Side-chain replacements in a nanobody directed at an SCP2 domain

A surface that mixes hydrocarbon with charge poses a double problem: a binder must cover the nonpolar patches without cutting neighboring polar groups off from water and leaving them unpaired. The helices and loops of this site, on an SCP2 sterol-binding domain-containing protein from Actinomycetota, form such a surface. All structures and binding effects described here are computed, and none is measured.

Target sequence: MAESVQEFFKELPGRADQSKTAGMNNSYLFDIEGAGQWLVAVEDGTVNVSEGGGDADTTITTSEETMMAVVRGEQNPTTAYMTGKLKIKGDMGAAMKLQKLF

Starting nanobody: QVQLVESGGGLVQPGGSLRLSCAASGFTFSDYNMNWYRQVPGQGLEWVTSILVLGFEFYADSVKGRFTVSRDNPKSTVSLQMNSLKPEDTGVYYCMAREGFLFGEEHWGQGTQVTVSS

Residues are numbered sequentially along each chain, not by an antibody scheme. Every replacement is in the binder, and each trial is built on and compared with the current lead, initially the starting nanobody.

Trial 1 combines F58R and E99N. In CDR2, Phe58 packs against the target's Ala2, Val71 and Arg72, while Glu99 in CDR3 only grazes target Gln99. Predicted binding is greatly reduced, and no reliable complex emerges. Trading an aromatic ring for a positive charge beside target Arg72 may be responsible, but the two replacements cannot be separated.

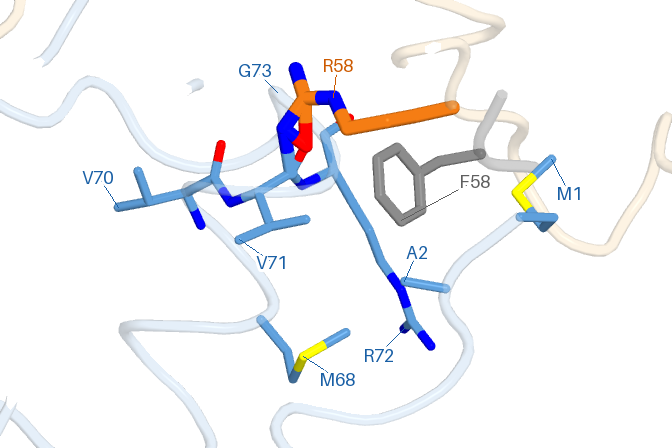
F58R near target Ala2, Val71 and Arg72, with the old side chain gray, the new one orange and target residues blue. Here and below, any dashes link polar atoms that lie close in one sampled model; a bond that most other predictions lack is treated as absent in the text.

Trial 2 makes L52N and V53I in CDR2, where Leu52 rests on target Phe102 and Val53 on target Lys20. The pair improves predicted binding and becomes the current lead. Ile53 takes over the contact with Phe102, Asn52 only brushes target Val71, and binder Leu54 leaves target Ala16 and Phe102. The loop may sit better this way, though the contacts show no obvious gain.

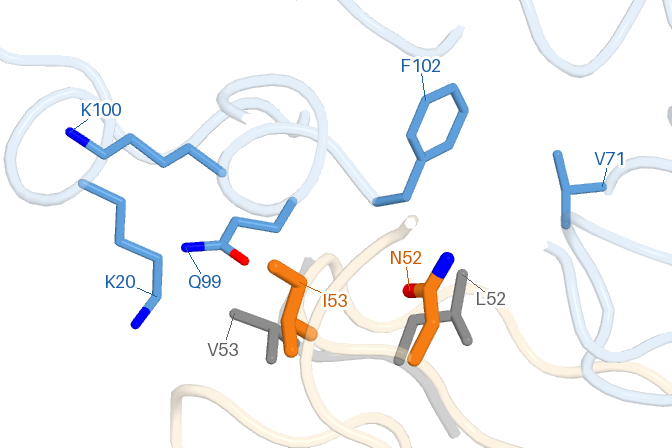
L52N and V53I with target Lys20, Val71 and Phe102.

Trial 3 introduces N35V in CDR1, where the asparagine makes marginal contact with target Arg72 and Gly73. Predicted binding improves, and Val35 joins the current lead. The valine merely skims Gly73, so contacts do not explain the result. Possibly it helps to remove a poorly paired amide, or valine's preference for β-strands steadies the binder.

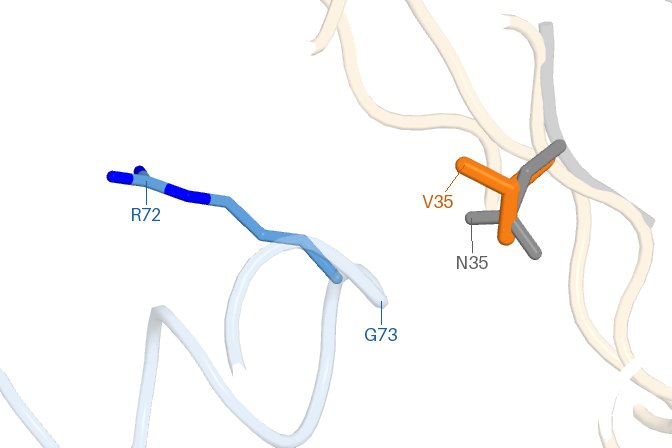
N35V beside target Arg72 and Gly73.

Trial 4 pairs F58I with Y59R. Phe58 lies against target Ala2, Val71 and Arg72, and its CDR2 neighbor Tyr59 against target Met1. The result is a large reduction in predicted binding, with no dependable pose. Isoleucine is nonpolar but lacks a flat face, and arginine adds charge near the target's N-terminus, so either could contribute.

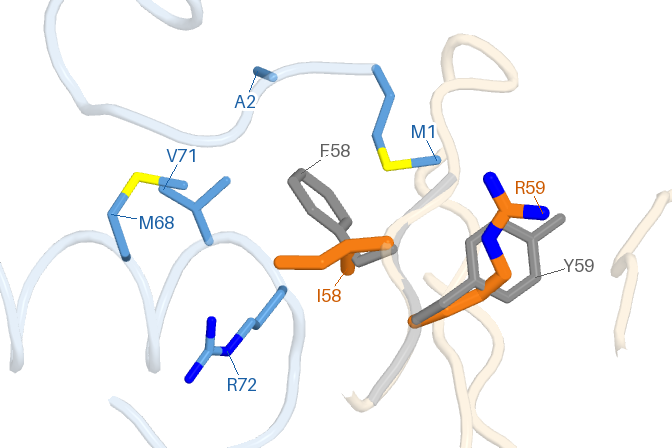
F58I and Y59R, superimposed on the lead's pose, near target Met1, Ala2, Val71 and Arg72.

Trial 5 tests L54W and L102N. Leu54 in CDR2 touches target Arg15 and Leu101, and Leu102 in CDR3 touches target Tyr81 and Ile88. Predicted binding falls sharply. Trp54 extends its packing to target Ala16, Asp17 and Lys20 and hydrogen-bonds to the Leu101 backbone. Asn102 bonds to the backbone of target Ala95 but gives up the leucine's packing. Losing that nonpolar contact could outweigh the gains, or the tryptophan could fit poorly.

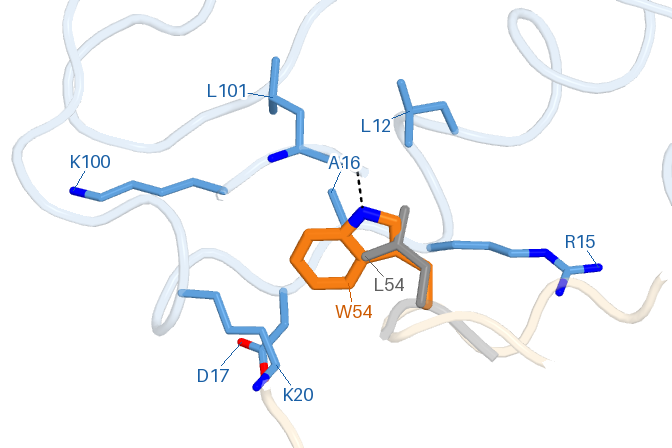
L54W among target Arg15, Ala16, Asp17, Lys20 and Leu101.

Trial 6 makes L54E alone, changing the leucine that lies against target Arg15 and Leu101. Predicted binding is strongly reduced, and the variant cannot be placed with confidence. Although Arg15 offers an opposite charge, the position probably needs hydrocarbon contact, and a carboxylate there would also be near target Asp17.

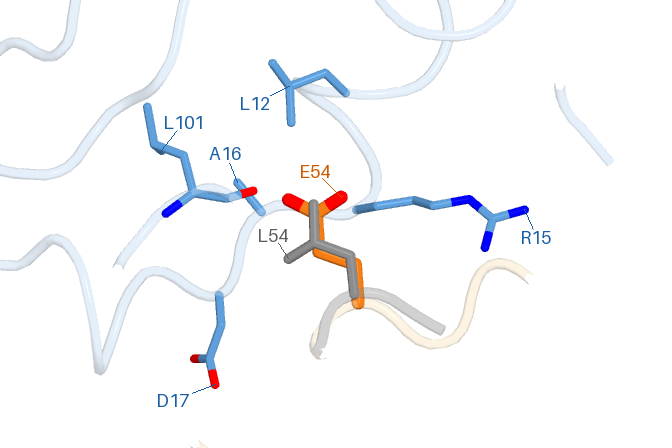
L54E, overlaid on the lead's pose, with target Arg15, Asp17 and Leu101.

Trial 7 replaces two glycines through G55Y and G104E. Gly55 in CDR2 forms a backbone hydrogen bond to target Arg15, and Gly104 in CDR3 hardly reaches target Thr78. With both changes, predicted binding is improved, and this variant is now the current lead. Tyr55 keeps the backbone bond. Glu104 packs against target Pro77 and Thr78 and hydrogen-bonds to the threonine's backbone and side chain, while binder Phe101 exchanges target Val70 for Met96. A carboxylate suits these donors at the start of a helix, and replacing glycines may stiffen both loops, but neither replacement is tested alone.

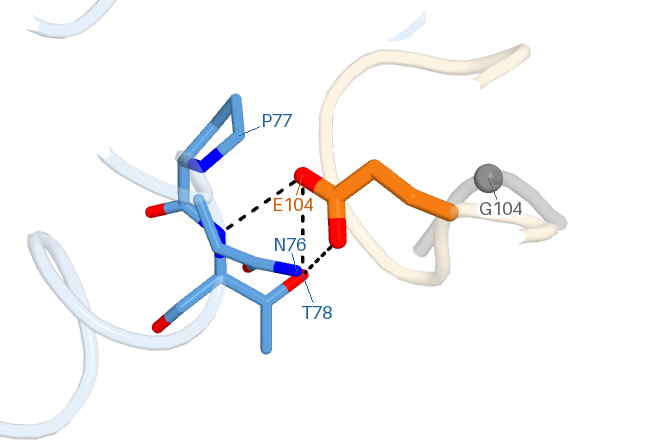
G104E beside target Asn76, Pro77 and Thr78.

Trial 8 enlarges two aromatic residues with F56Y and F103W. Phe56 in CDR2 nestles among target Ala2, Phe8, Glu11, Leu12 and Arg15. Phe103 in CDR3 touches target Met96 and bonds through its backbone to target Thr78. Predicted binding is reduced. Tyr56 hydrogen-bonds to the backbones of Phe8 and Leu12 but stops packing on Leu12. Trp103 adds packing on target Thr78 and Met82, while binder Phe101 loses Met96. The new contacts may not repay the cost of burying a hydroxyl or disturbing CDR3.

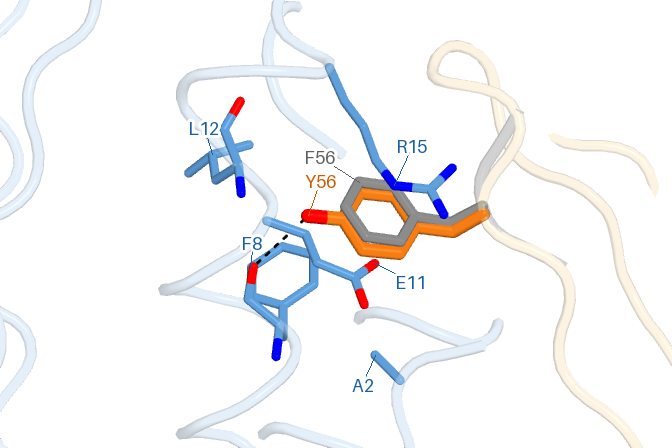
F56Y with target Ala2, Phe8, Glu11, Leu12 and Arg15.

Trial 9 combines L54R and E104Q. Leu54 now contacts target Arg15, Ala16 and Leu101, and Glu104 holds target Pro77 and Thr78. A reduction in predicted binding follows. Arg54 keeps the leucine's partners, reaches target Asp17 and bonds to the backbones of target Lys100 and Leu101. Gln104 retains only a faint contact with Thr78. The neutral amide may be a poorer acceptor here, although the new charge at position 54 could also be costly.

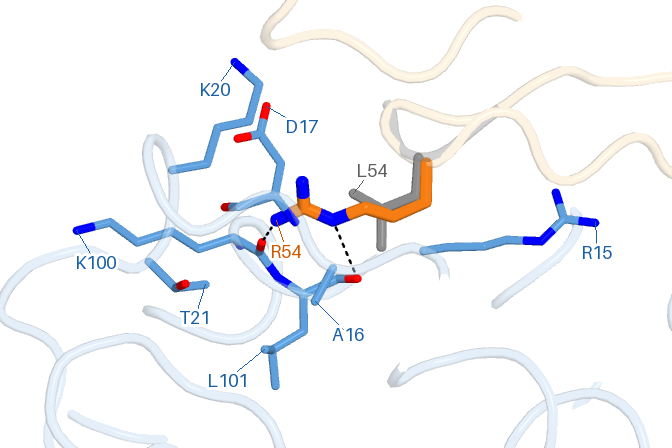
L54R among target Arg15, Ala16, Asp17, Lys100 and Leu101.

Trial 10 makes R98W and L102I in CDR3. Arg98 bonds to the backbone of target Gly73 and rests on target Asn76, while Leu102 sits among target Tyr81, Ile88, Met92 and Met96. The pair greatly reduces predicted binding. Trp98 packs against Gly73 and target Pro77 without the hydrogen bond, and Ile102 loses both methionines. Binder Phe101 and Glu104 also shed contacts, which suggests that the loop depends on side-chain shape as well as hydrophobicity.

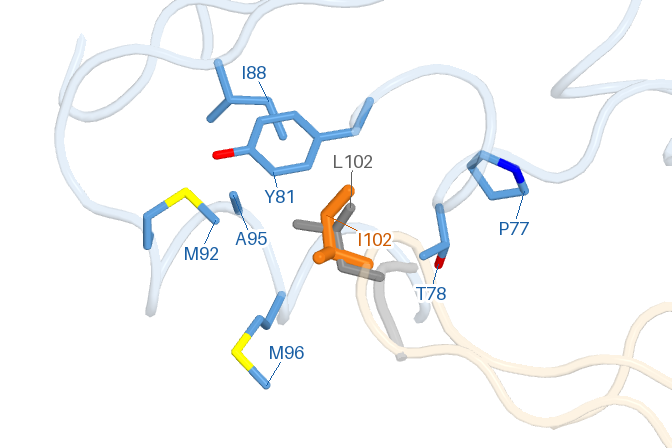
L102I near target Tyr81, Ile88, Met92 and Met96.

Trial 11 introduces L54D in place of the leucine touching target Arg15, Ala16 and Leu101. Predicted binding is much reduced, and no credible pose is found. Aspartate branches like leucine but is charged, so this result and that of L54E both suggest that the position cannot accommodate an acid.

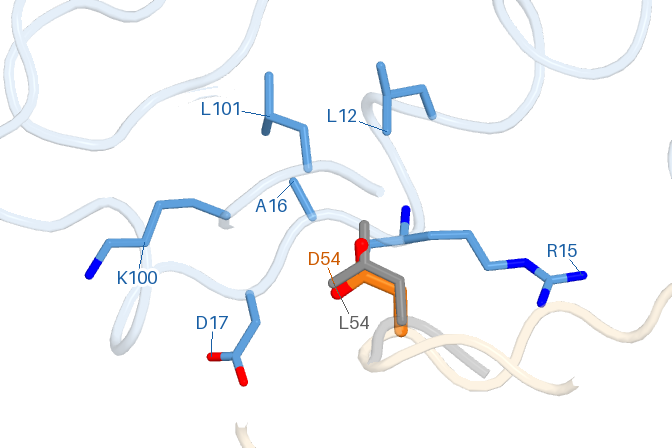
L54D, superimposed on the lead's pose, beside target Arg15, Ala16, Asp17 and Leu101.

Trial 12 makes E99W, at a CDR3 residue that scarcely meets target Gln99. Predicted binding is essentially unchanged, and the current lead keeps its glutamate. Trp99 packs against Gln99 and hydrogen-bonds to it, and binder Glu104 gains a bond to target Asn76. These contacts probably add little because they involve polar groups that water already satisfies.

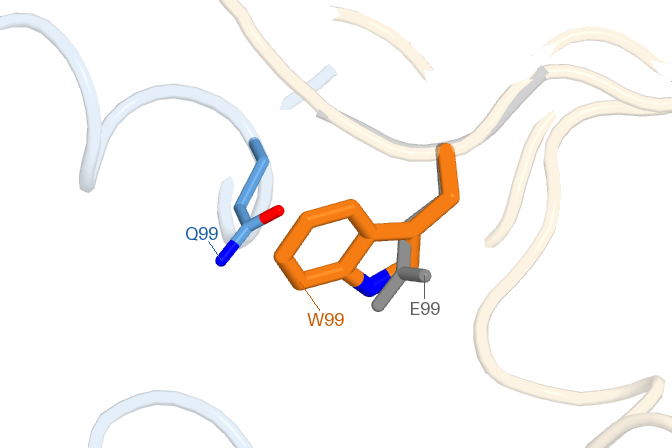
E99W next to target Gln99.

Trial 13 tests S50K in CDR2, where the serine hydrogen-bonds to the backbone of target Arg72. This single replacement reduces predicted binding severely. Lys50 packs against Arg72 and bonds instead to the backbones of target Val71 and Phe102. Meanwhile, binder Phe56 and Phe58 both lose target Ala2, and binder Phe101 loses target Leu86. The long, charged side chain appears to displace its neighbors.

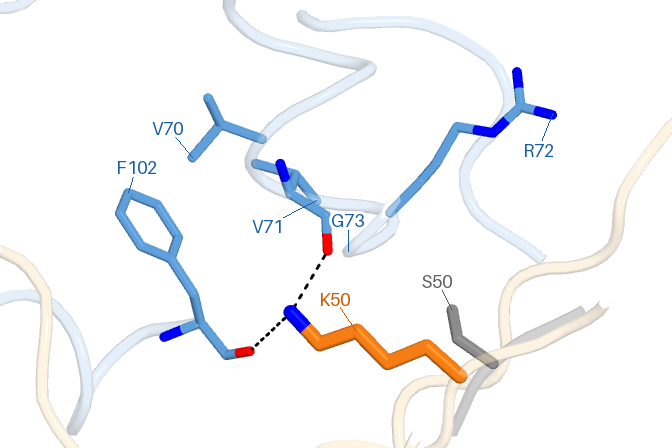
S50K with target Val71, Arg72 and Phe102.

Trial 14 pairs S30G with F56Y. Ser30 in CDR1 bonds through its backbone to target Lys20, and Phe56 contacts target Ala2, Phe8, Glu11, Leu12 and Arg15. Predicted binding drops steeply. Gly30 preserves the backbone bond, whereas Tyr56 again loses its packing on Leu12, this time without forming hydrogen bonds. The hydroxyl is a plausible liability, though glycine may also loosen CDR1.

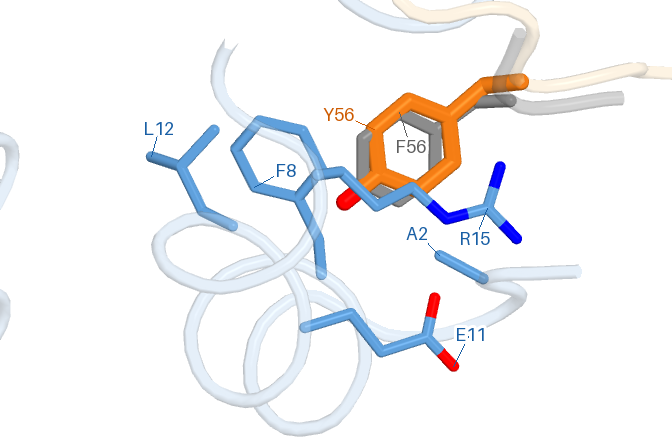
F56Y beside target Phe8, Glu11, Leu12 and Arg15.

Trial 15 changes the same positions with S30I and F56S, replacing the serine bonded to target Lys20 and the ring beside target Phe8 and Leu12. There is a large loss of predicted binding. Ile30 keeps the backbone bond, but Ser56 offers only a hydrogen bond to target Arg15. The binder's framework residues Tyr37 and Trp47 lose their bonds to target Gly73 and Arg72, respectively. Removing the ring probably unsettles the wider interface, though a role for Ile30 cannot be excluded.

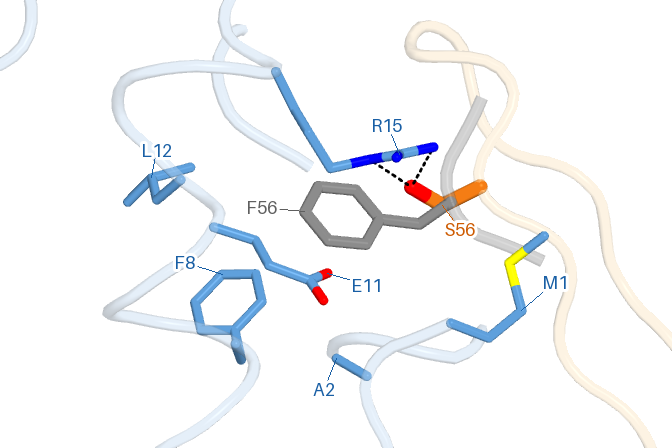
F56S with target Ala2, Phe8, Leu12 and Arg15.

Trial 16 combines F58E and E104Y. Phe58 covers target Ala2, Val71 and Arg72, and Glu104 engages target Pro77 and Thr78. Predicted binding is greatly reduced, leaving no trustworthy model of the complex. The variant puts charge on a largely nonpolar patch and a bulky ring in place of a hydrogen-bonded carboxylate, and either change might suffice.

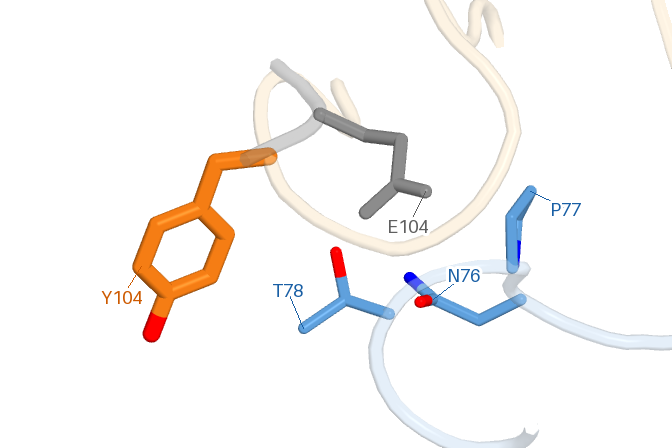
E104Y, overlaid on the lead's pose, near target Asn76, Pro77 and Thr78.

Trial 17 makes E57I and E104H. Glu57 in CDR2 lightly brushes target Met1, while Glu104 bonds to the backbone and side chain of target Thr78. Together they lower predicted binding substantially. Ile57 remains peripheral. His104 packs on target Pro77 and bonds to target Asn76 and Thr78, but the bond to the Thr78 backbone is gone, and binder Phe101 loses target Met96 and Gln99. As with glutamine, this suggests that the carboxylate helps position CDR3, although E57I may contribute.

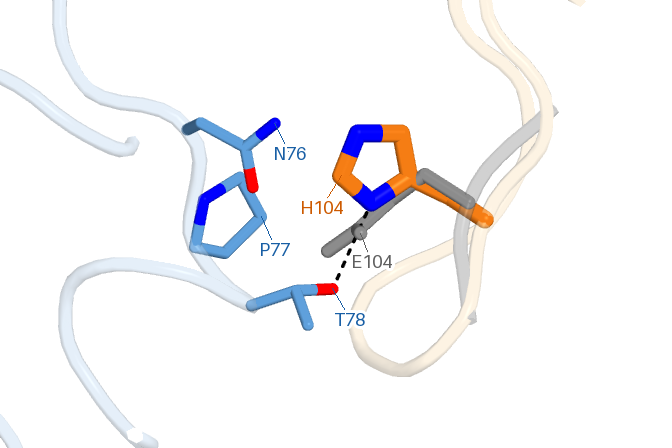
E104H with target Asn76, Pro77 and Thr78.

Trial 18 tests L54K and F58Y. Leu54 lies on target Arg15, Ala16 and Leu101, and Phe58 on target Ala2, Val71 and Arg72. Predicted binding is sharply reduced. Lys54 bonds to the backbones of Arg15 and Ala16 but leaves Leu101. Tyr58 keeps Arg72, touches target Met1 and bonds to Arg15, abandoning Ala2 and Val71. Both exchange nonpolar packing for hydrogen bonds, apparently a poor trade here.

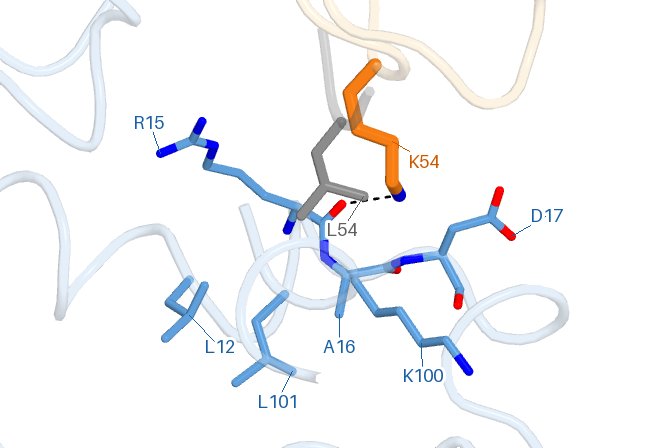
L54K near target Arg15, Ala16, Asp17 and Leu101.

The best design overall is the lead from trial 7, carrying N35V, L52N, V53I, G55Y and G104E. Its predicted binding is greatly improved over the start, and its interface is modelled with confidence.

Final nanobody: QVQLVESGGGLVQPGGSLRLSCAASGFTFSDYNMVWYRQVPGQGLEWVTSINILYFEFYADSVKGRFTVSRDNPKSTVSLQMNSLKPEDTGVYYCMAREGFLFEEEHWGQGTQVTVSS

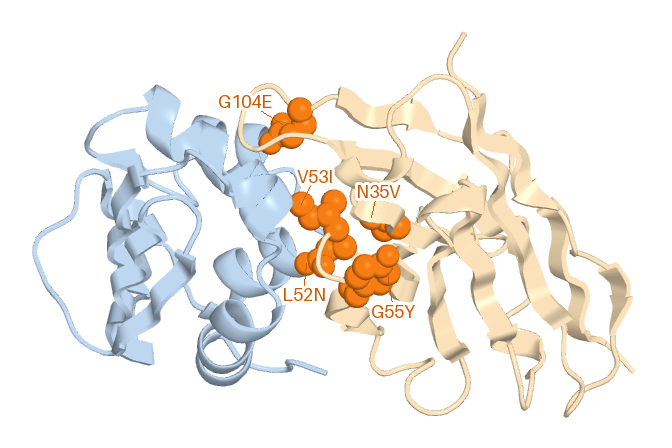
The final complex, with the target pale blue, the binder pale orange and side chains that differ from the start as orange spheres.

Against this target, the predictions favor two well-fitted nonpolar clusters. In the binder's CDR2, Leu54 meets target Arg15 and Leu101, Phe56 meets target Phe8 and Leu12, and Phe58 meets target Ala2, Val71 and Arg72. In CDR3, Phe101 covers target Pro77, Leu86, Leu98 and Phe102, while Leu102 fits among target Tyr81, Ile88, Met92 and Met96.

Around these clusters, the models favor polar groups matched to the target's backbone: a small serine at binder position 50 for Arg72, an arginine at 98 for Gly73 and a glutamate at 104 for Thr78. Salt bridges from binder Asp31 and Lys64 to target Lys20 and Glu3 persist but are untested. Valine is favored at binder position 35, and position 99 tolerates tryptophan without gain.

The clearest changes to avoid are an acid at binder position 54 and lysine at 50, since these are tested alone. Paired replacements also argue against altering Phe56, Phe58, Leu102 or Glu104, even conservatively. Across these predictions, an extra hydrogen bond is seldom worth the loss of existing nonpolar packing.